Editing a minibinder against a HicB family antitoxin

The target was a type II toxin-antitoxin system HicB family antitoxin from Sphingomonadales, possibly a single domain of it: MRMPTYPARIIPGEDGLVLVTFPDVPEAVVCGPGEEAALERAAGVLDVVLSGYAAEARPIPEPSDICGAPMVSTYRFGRAVGPLW

The starting design was a minibinder of 93 residues: MRHRAPTALERRELRIVRRNLRRNLRRFLRRIERAGRVDPEAVRRFGKGAVTTLAMSGDPEYEIFARLFRRLEGARSPREARRIGREILDLLA

The two are predicted to dock like this:
């Protein structure tokens, strides 16, 4: 079982907020209070987004090779049922 | 359905998410224009991901975005896609 990993852009901002974006998955954008919280949310969002590819029987996006970029993995294509509320 | 008002921090998080998603959507729409055609599957995938992103960020308007992205999926020409896409970009602003 291979866990997909994607290079991420981790951008600190005001008030301790951290933005995480993925060049290969532009629809996945996360912001959270601090790097740890943002990365945890990023893994969750990425998991839900990638499950959409699997549900349509489409290959997931191929990860880019970006030198020095931190890599974010997801454990599985989790079944996301509805929003977080 | 219960809704609570988002906190000031949650509102700021959402604004940052919307701004960055808007930038990425603009790039996506430019690809449609250069391709000269609308790929409905590509739009559907981007739209599902975008709506998921907004919903998980606490966007109270995520259902409106879902409807707009479904309209974009059905666009018959790049010109129609640009019109619908502009509506989405404006709402994200």
């Amino acid at each position: 079982m291979r866990m997909p990993t994607y290079p991420a852009r981790i951008i600190p901002g005001e008030d301790g907020l951290v933005l995480v974006t993925f060049p290969d998955v532009p629809e996945a954008v996360v912001c959270g209070p601090g790097e740890e919280a943002a990365l945890e949310r990023a893994a969750g969002v990425l998991d839900v987004v990638l499950s959409g590819y699997a549900a349509e029987a489409r290959p997931i996006p191929e990860p880019s090779d970006i030198c020095g970029a931190p890599m974010v993995s997801t454990y599985r294509f989790g079944r996301a049922v509805g929003p977080l509320w | 359905m219960r809704h609570r008002a988002p906190t000031a921090l949650e509102r700021r998080e959402l604004r940052i998410v919307r701004r960055n998603l808007r930038r990425n959507l603009r790039r996506f729409l430019r690809r449609i224009e250069r391709a000269g055609r609308v790929d409905p599957e590509a739009v559907r995938r981007f739209g599902k991901g975008a709506v998921t992103t907004l919903a998980m960020s606490g966007d109270p308007e995520y259902e409106i975005f879902a409807r707009l992205f479904r309209r974009l999926e059905g666009a018959r020409s790049p010109r129609e896609a640009r019109r619908i896409g502009r509506e989405i970009l404006d709402l994200l602003a």

The site had two parts. Binder helix 1 lay across the target's strands, over L17, L19, V29, V30 and C31. Binder helix 2 ran along a helical surface bearing target V45, V48, Y53 and E56, with R58 in the loop beyond. Both helices touched the target loop containing P26 and E27. All the structures and binding outcomes described here were computed, and none was measured.

1. The first mutant carried N20→Q in binder helix 1, where the asparagine had rested against target L19. The modelled interface improved, and this became the best design so far. Glutamine kept L19 and also reached target T21 and V29, while binder M56 picked up target V48. The extra methylene probably let the side chain span more of the strand surface while keeping a polar tip.

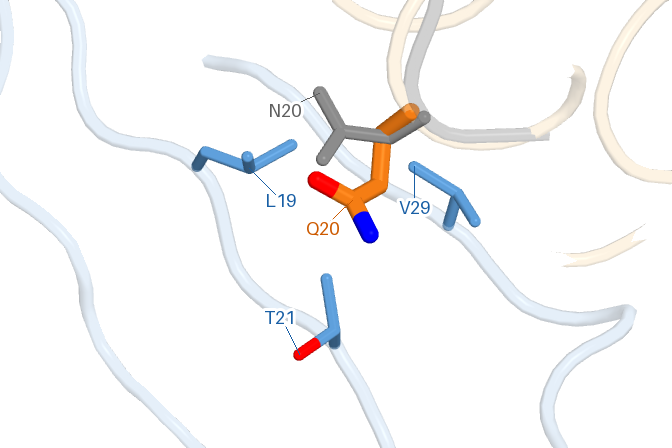
The N20→Q edit, with the old side chain in gray, the new one in orange, and target L19, T21 and V29 in blue. Each close-up shows one of several predicted models, with close polar atoms joined by dashes; a bond that most other predictions lack is treated as absent in the text.

2. L21→F in helix 1 was paired with R45→L in helix 2. The leucine had touched target E27, and the arginine had lain on target Y53, near the like charge of R58. The modelled interface was about as good as before, and neither edit was kept. F21 still met E27, and L45 contacted target Y53, E56 and R58, but binder T53 lost its hydrogen bond to the target V29 backbone. Relief of charge repulsion may have been offset by that loss, or neither may have mattered much.

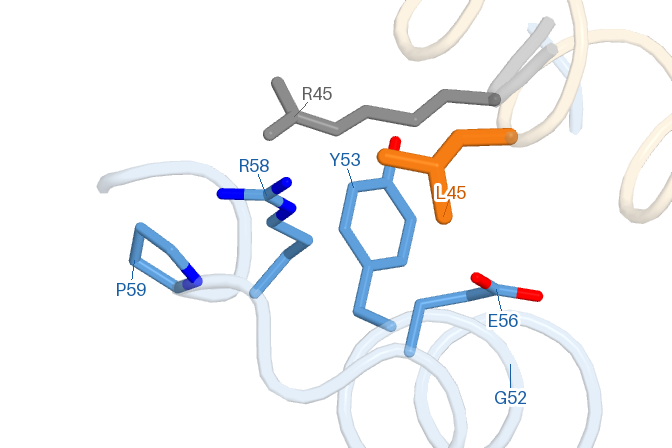
Binder R45→L beside target Y53, E56 and R58.

3. Q20→R replaced the glutamine that covered target L19, T21 and V29. This made no appreciable difference to the modelled interface, so glutamine stayed. Arginine touched the same residues, suggesting that a long side chain with a polar end suited this spot, whether neutral or positive.

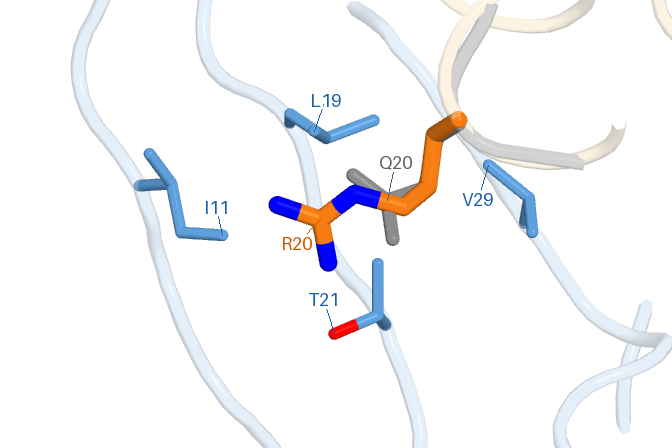
Binder Q20→R with target I11, L19, T21 and V29.

4. This mutant combined E13→D in helix 1 with E41→K in helix 2. E13 had lain against target L17 and C31 and formed a salt bridge with target R41, while binder E41 had paired with target R58. The modelled interface deteriorated sharply, and the mutant was dropped. D13 kept its salt bridge and C31 but lost L17, and K41 put a positive charge beside R58. Binder L9 and I16 also lost touch with target L17 and L19, respectively. Both the charge reversal and the looser packing of helix 1 could have contributed.

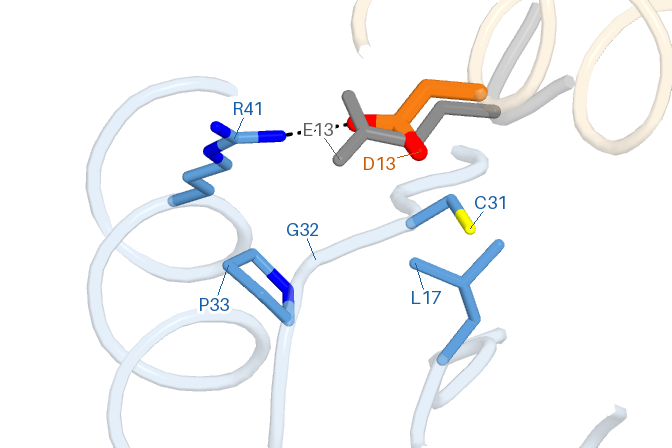
Binder E13→D near target L17, C31 and R41.

5. R45→K changed the arginine that sat on target Y53 close to R58. The modelled interface held level, and the edit was not retained. Lysine lay against both Y53 and R58, so the guanidinium group seemed to offer nothing special here.

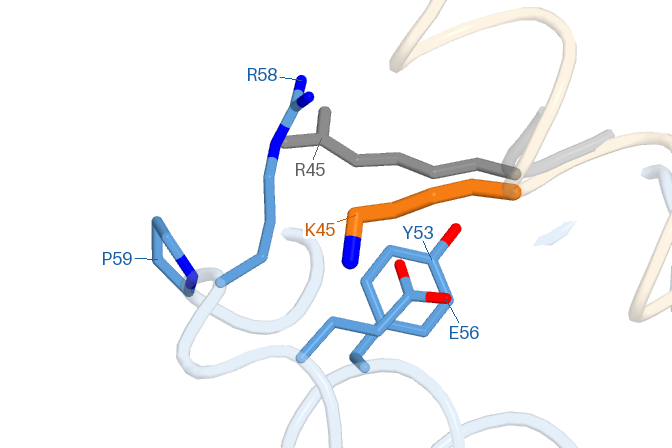
Binder R45→K among target Y53, E56, R58 and P59.

6. G49→R added a side chain in helix 2, where glycine had only grazed target E27 and V49. The modelled interface deteriorated severely, and glycine was kept. The mutant could not be placed reliably on the target, so its contacts were unknown. Most likely the helix passed too close to the target here to accommodate arginine.

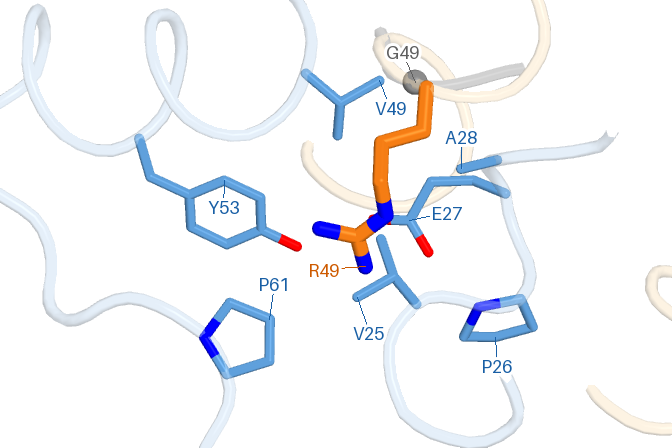
Binder G49→R, laid onto the earlier design's pose, with target E27, A28, V49 and Y53.

7. Two helix 2 edits came together, R45→W and A50→I. The arginine had contacted target Y53 near R58, and the alanine had scarcely reached target E27. The modelled interface was essentially unchanged, and both edits were set aside. W45 lay on target E56 and R58 instead of Y53, I50 settled against E27, and binder L21 gained target V29. Binder T53 again lost its hydrogen bond to the V29 backbone, which may have cancelled any benefit from the added packing.

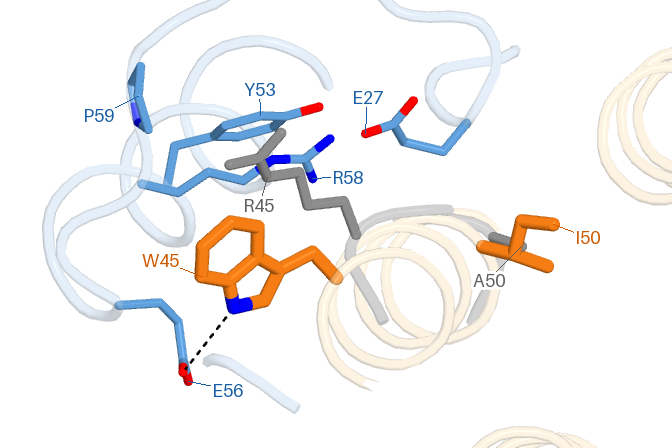
Binder R45→W and A50→I with target E27, Y53, E56 and R58.

8. R12→V and N24→Y both fell in helix 1. R12 had formed a salt bridge with target D15 and leaned on L17, while N24 had sat against target P26 and hydrogen-bonded to its backbone. A large deterioration of the modelled interface followed, and the pair was rejected. No trustworthy pose emerged. Valine could not make the salt bridge, and tyrosine was probably too long to reproduce the hydrogen bond, but their effects could not be separated.

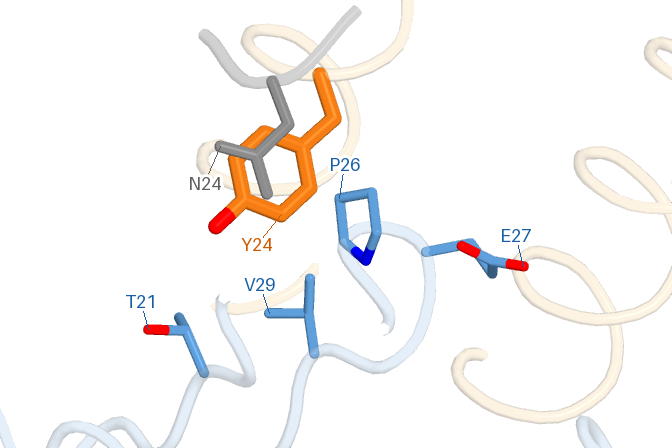
Binder N24→Y beside target T21, P26, E27 and V29.

9. R44→Y replaced a helix 2 arginine that had formed a salt bridge with target E56. The modelled interface neither improved nor deteriorated, and arginine stayed. Tyrosine hydrogen-bonded to E56 and lay against target R58. Binder R45 gained a backbone hydrogen bond to target Y53 and was no longer close to the charge of R58, and binder K48 reached target G52. These contacts apparently made up for the lost ion pair.

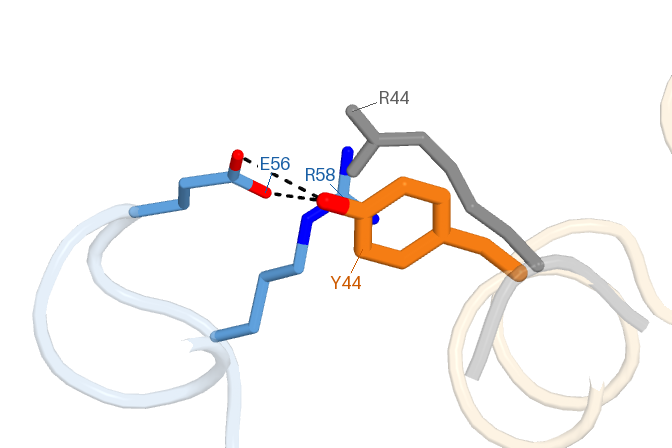
Binder R44→Y with target E56 and R58.

10. V17→I enlarged the helix 1 valine that sat over target V29, V30 and C31. The modelled interface came out much the same, so the edit was not carried forward. Isoleucine kept V29 and C31 but lost V30, while binder L21 gained V29. The extra carbon seemed merely to redistribute the packing.

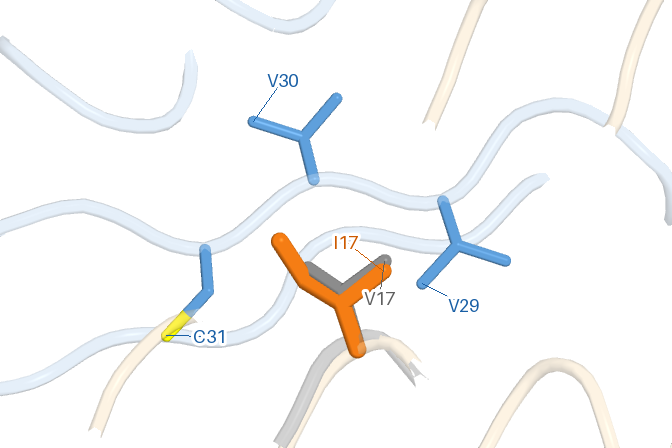
Binder V17→I over target V29, V30 and C31.

11. E13→M was combined with R45→L. The glutamate had touched target L17 and C31 and paired with target R41, and the arginine had rested on target Y53 near R58. The modelled interface improved, and both edits joined Q20 in the best design so far. M13 gave up the salt bridge, kept L17 and C31, and extended to target G32. L45 contacted target Y53, E56 and R58 without the charge repulsion. Since R45→L had brought no gain in mutant 2, methionine's flexible, nonpolar fit on the strands was the likelier cause, although neither edit was tested alone.

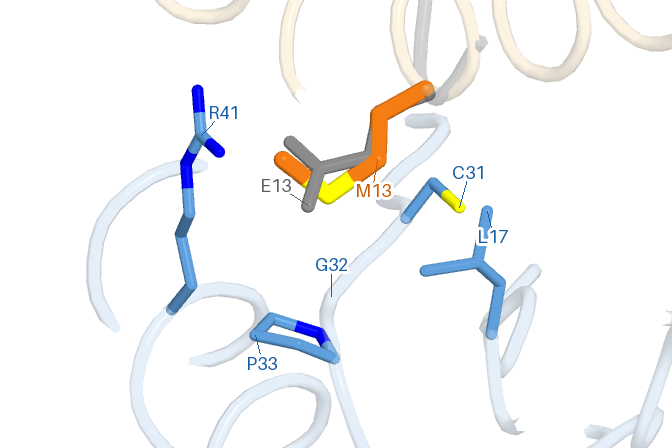
Binder E13→M with target L17, C31, G32 and R41.

12. The next mutant carried I16→L in helix 1 and A42→D in helix 2. The isoleucine had covered target L17, L19 and C31, whereas the alanine had no persistent contact. Against the new best design so far, the modelled interface showed little change, and neither edit was kept. L16 reached the same residues and D42 found no steady partner, suggesting that either leucine or isoleucine could fill position 16.

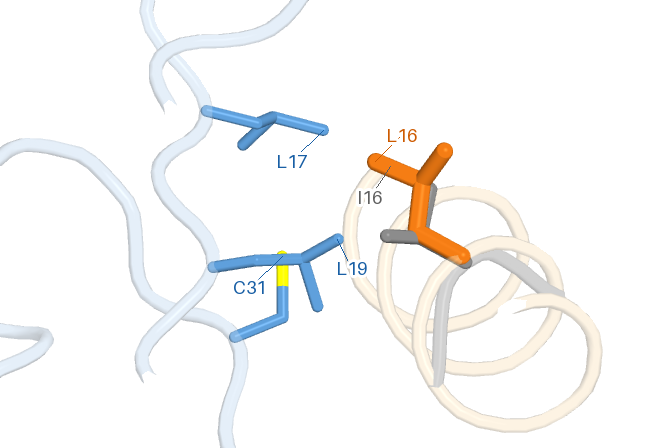
Binder I16→L against target L17, L19 and C31.

13. M1→F altered the binder's N terminus, which had no lasting contact with the target, and M56→I altered helix 2. M56 had lain on target V45 and V48 and made a backbone hydrogen bond to target R41. The modelled interface deteriorated, and both methionines stayed. F1 likewise found no partner, while I56 retained only V45. The shorter, β-branched isoleucine was the more plausible cause, though the mutant did not isolate it.

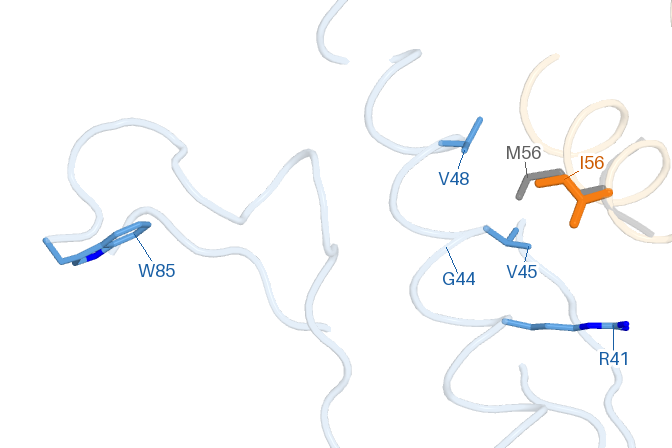
Binder M56→I near target R41, V45 and V48.

14. I16→V came with G49→P. The isoleucine had contacted target L17, L19 and C31, and the glycine had just brushed target E27 and V49. The modelled interface deteriorated greatly, and the mutant was discarded. V16 lost L17, and P49 pressed against E27 and V49. Binder L9 and R12 also lost target L17, and binder V17 lost target V29. In helix 2, L45 gained target G52, and E41 came up against the like charge of target E56. Proline may have distorted helix 2 and shifted the binder, but the smaller valine could also have loosened helix 1.

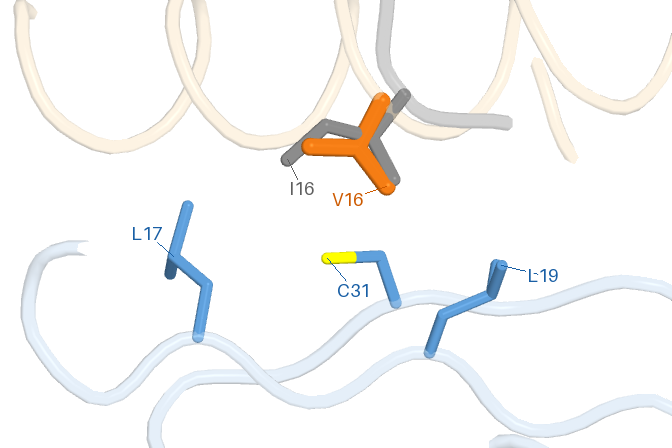
Binder I16→V with target L17, L19 and C31.

15. L9→S and V17→T put hydroxyl groups into helix 1. The leucine had touched target L17, and the valine target V29, V30 and C31. The modelled interface remained comparable, and the best design so far stood. S9 hardly reached target L17, and T17 kept only V29. The contacts did not explain why this loss of packing cost so little.

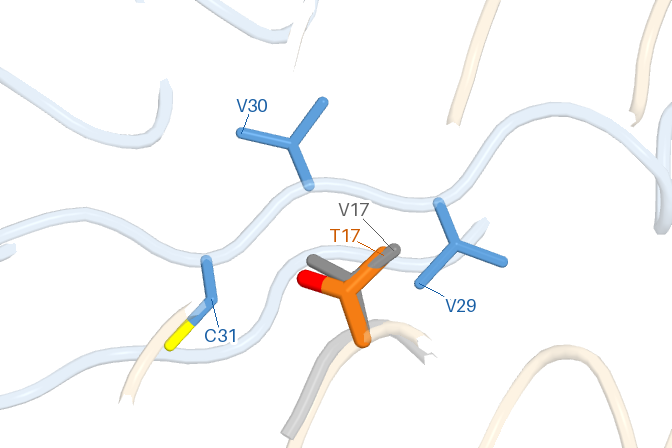
Binder V17→T beside target V29, V30 and C31.

16. Q20→L was paired with R44→N. The glutamine had spanned target L19, T21 and V29, and the arginine had lain against target E56 in a salt bridge. Here the modelled interface deteriorated steeply, and neither edit survived. There was no dependable pose to inspect. Leucine lacked glutamine's reach and polar tip, while asparagine may have been too short to engage E56 as arginine and tyrosine had. Either could have been responsible.

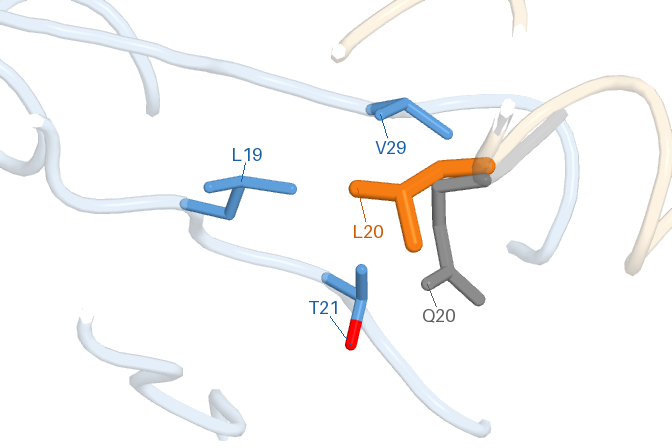
Binder Q20→L with target L19, T21 and V29.

17. R12→Y and Q20→D replaced the arginine that had engaged target D15 and L17 and the glutamine that had covered target L19, T21 and V29. The modelled interface deteriorated by a wide margin, and the edits were rejected. The binder's placement was too uncertain to assign contacts. Tyrosine removed the charge that paired with D15, and aspartate put a short, acidic side chain where longer ones had done well, so both were plausible causes.

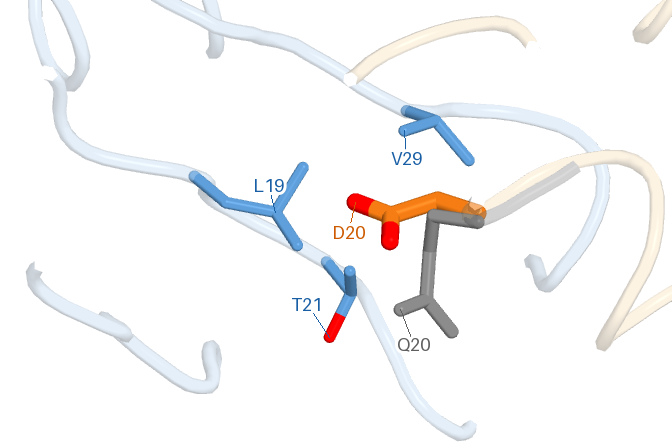
Binder Q20→D, laid onto the earlier design's pose, with target L19, T21 and V29.

The best design overall was mutant 11, which carried E13→M, N20→Q and R45→L. Its modelled interface was greatly improved over the start and was predicted with confidence.

Its sequence was: MRHRAPTALERRMLRIVRRQLRRNLRRFLRRIERAGRVDPEAVRLFGKGAVTTLAMSGDPEYEIFARLFRRLEGARSPREARRIGREILDLLA

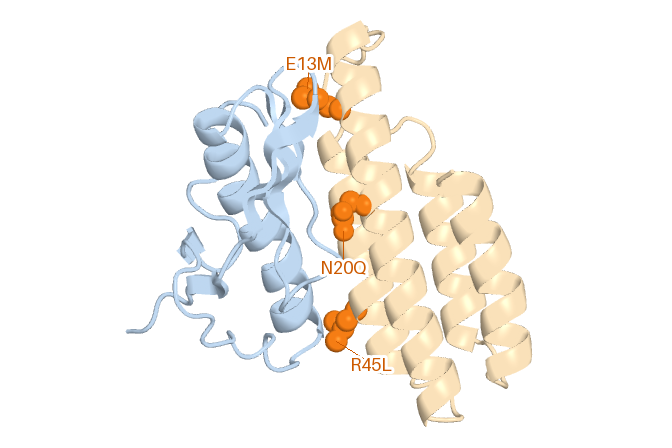
The whole final complex, with the target in pale blue, the binder in pale orange, and the changed side chains M13, Q20 and L45 as orange spheres.

Over the target's strands, the predictions favored a mostly nonpolar face on helix 1, with methionine at binder position 13 and isoleucine or leucine at 16 covering target L17, L19 and C31. Positions 9 and 17 were more forgiving. The clearest gain from a single edit was at position 20, where a long side chain with a polar end reached target L19, T21 and V29, and arginine served about as well as glutamine. Flanking this patch, the favored designs kept binder R12 paired with target D15 and binder N24 bonded to the target P26 backbone, although neither was edited alone.

On helix 2, the predictions favored glycine at binder position 49 and, on the evidence of paired edits, methionine at 56 over target V45 and V48 and glutamate at 41 opposite target R58. Position 44 accepted arginine or tyrosine, both able to reach target E56, and position 45 tolerated several sizeable side chains. Binder F46, K48, T52 and T53 also carried contacts but were never varied. The clearest thing to avoid was a bulky residue at 49. Proline there, lysine at 41, isoleucine at 56, tyrosine at 24, shorter side chains at 13, 16 or 20, asparagine at 44 and loss of R12 all appeared in mutants predicted to bind less well, though always alongside a second edit.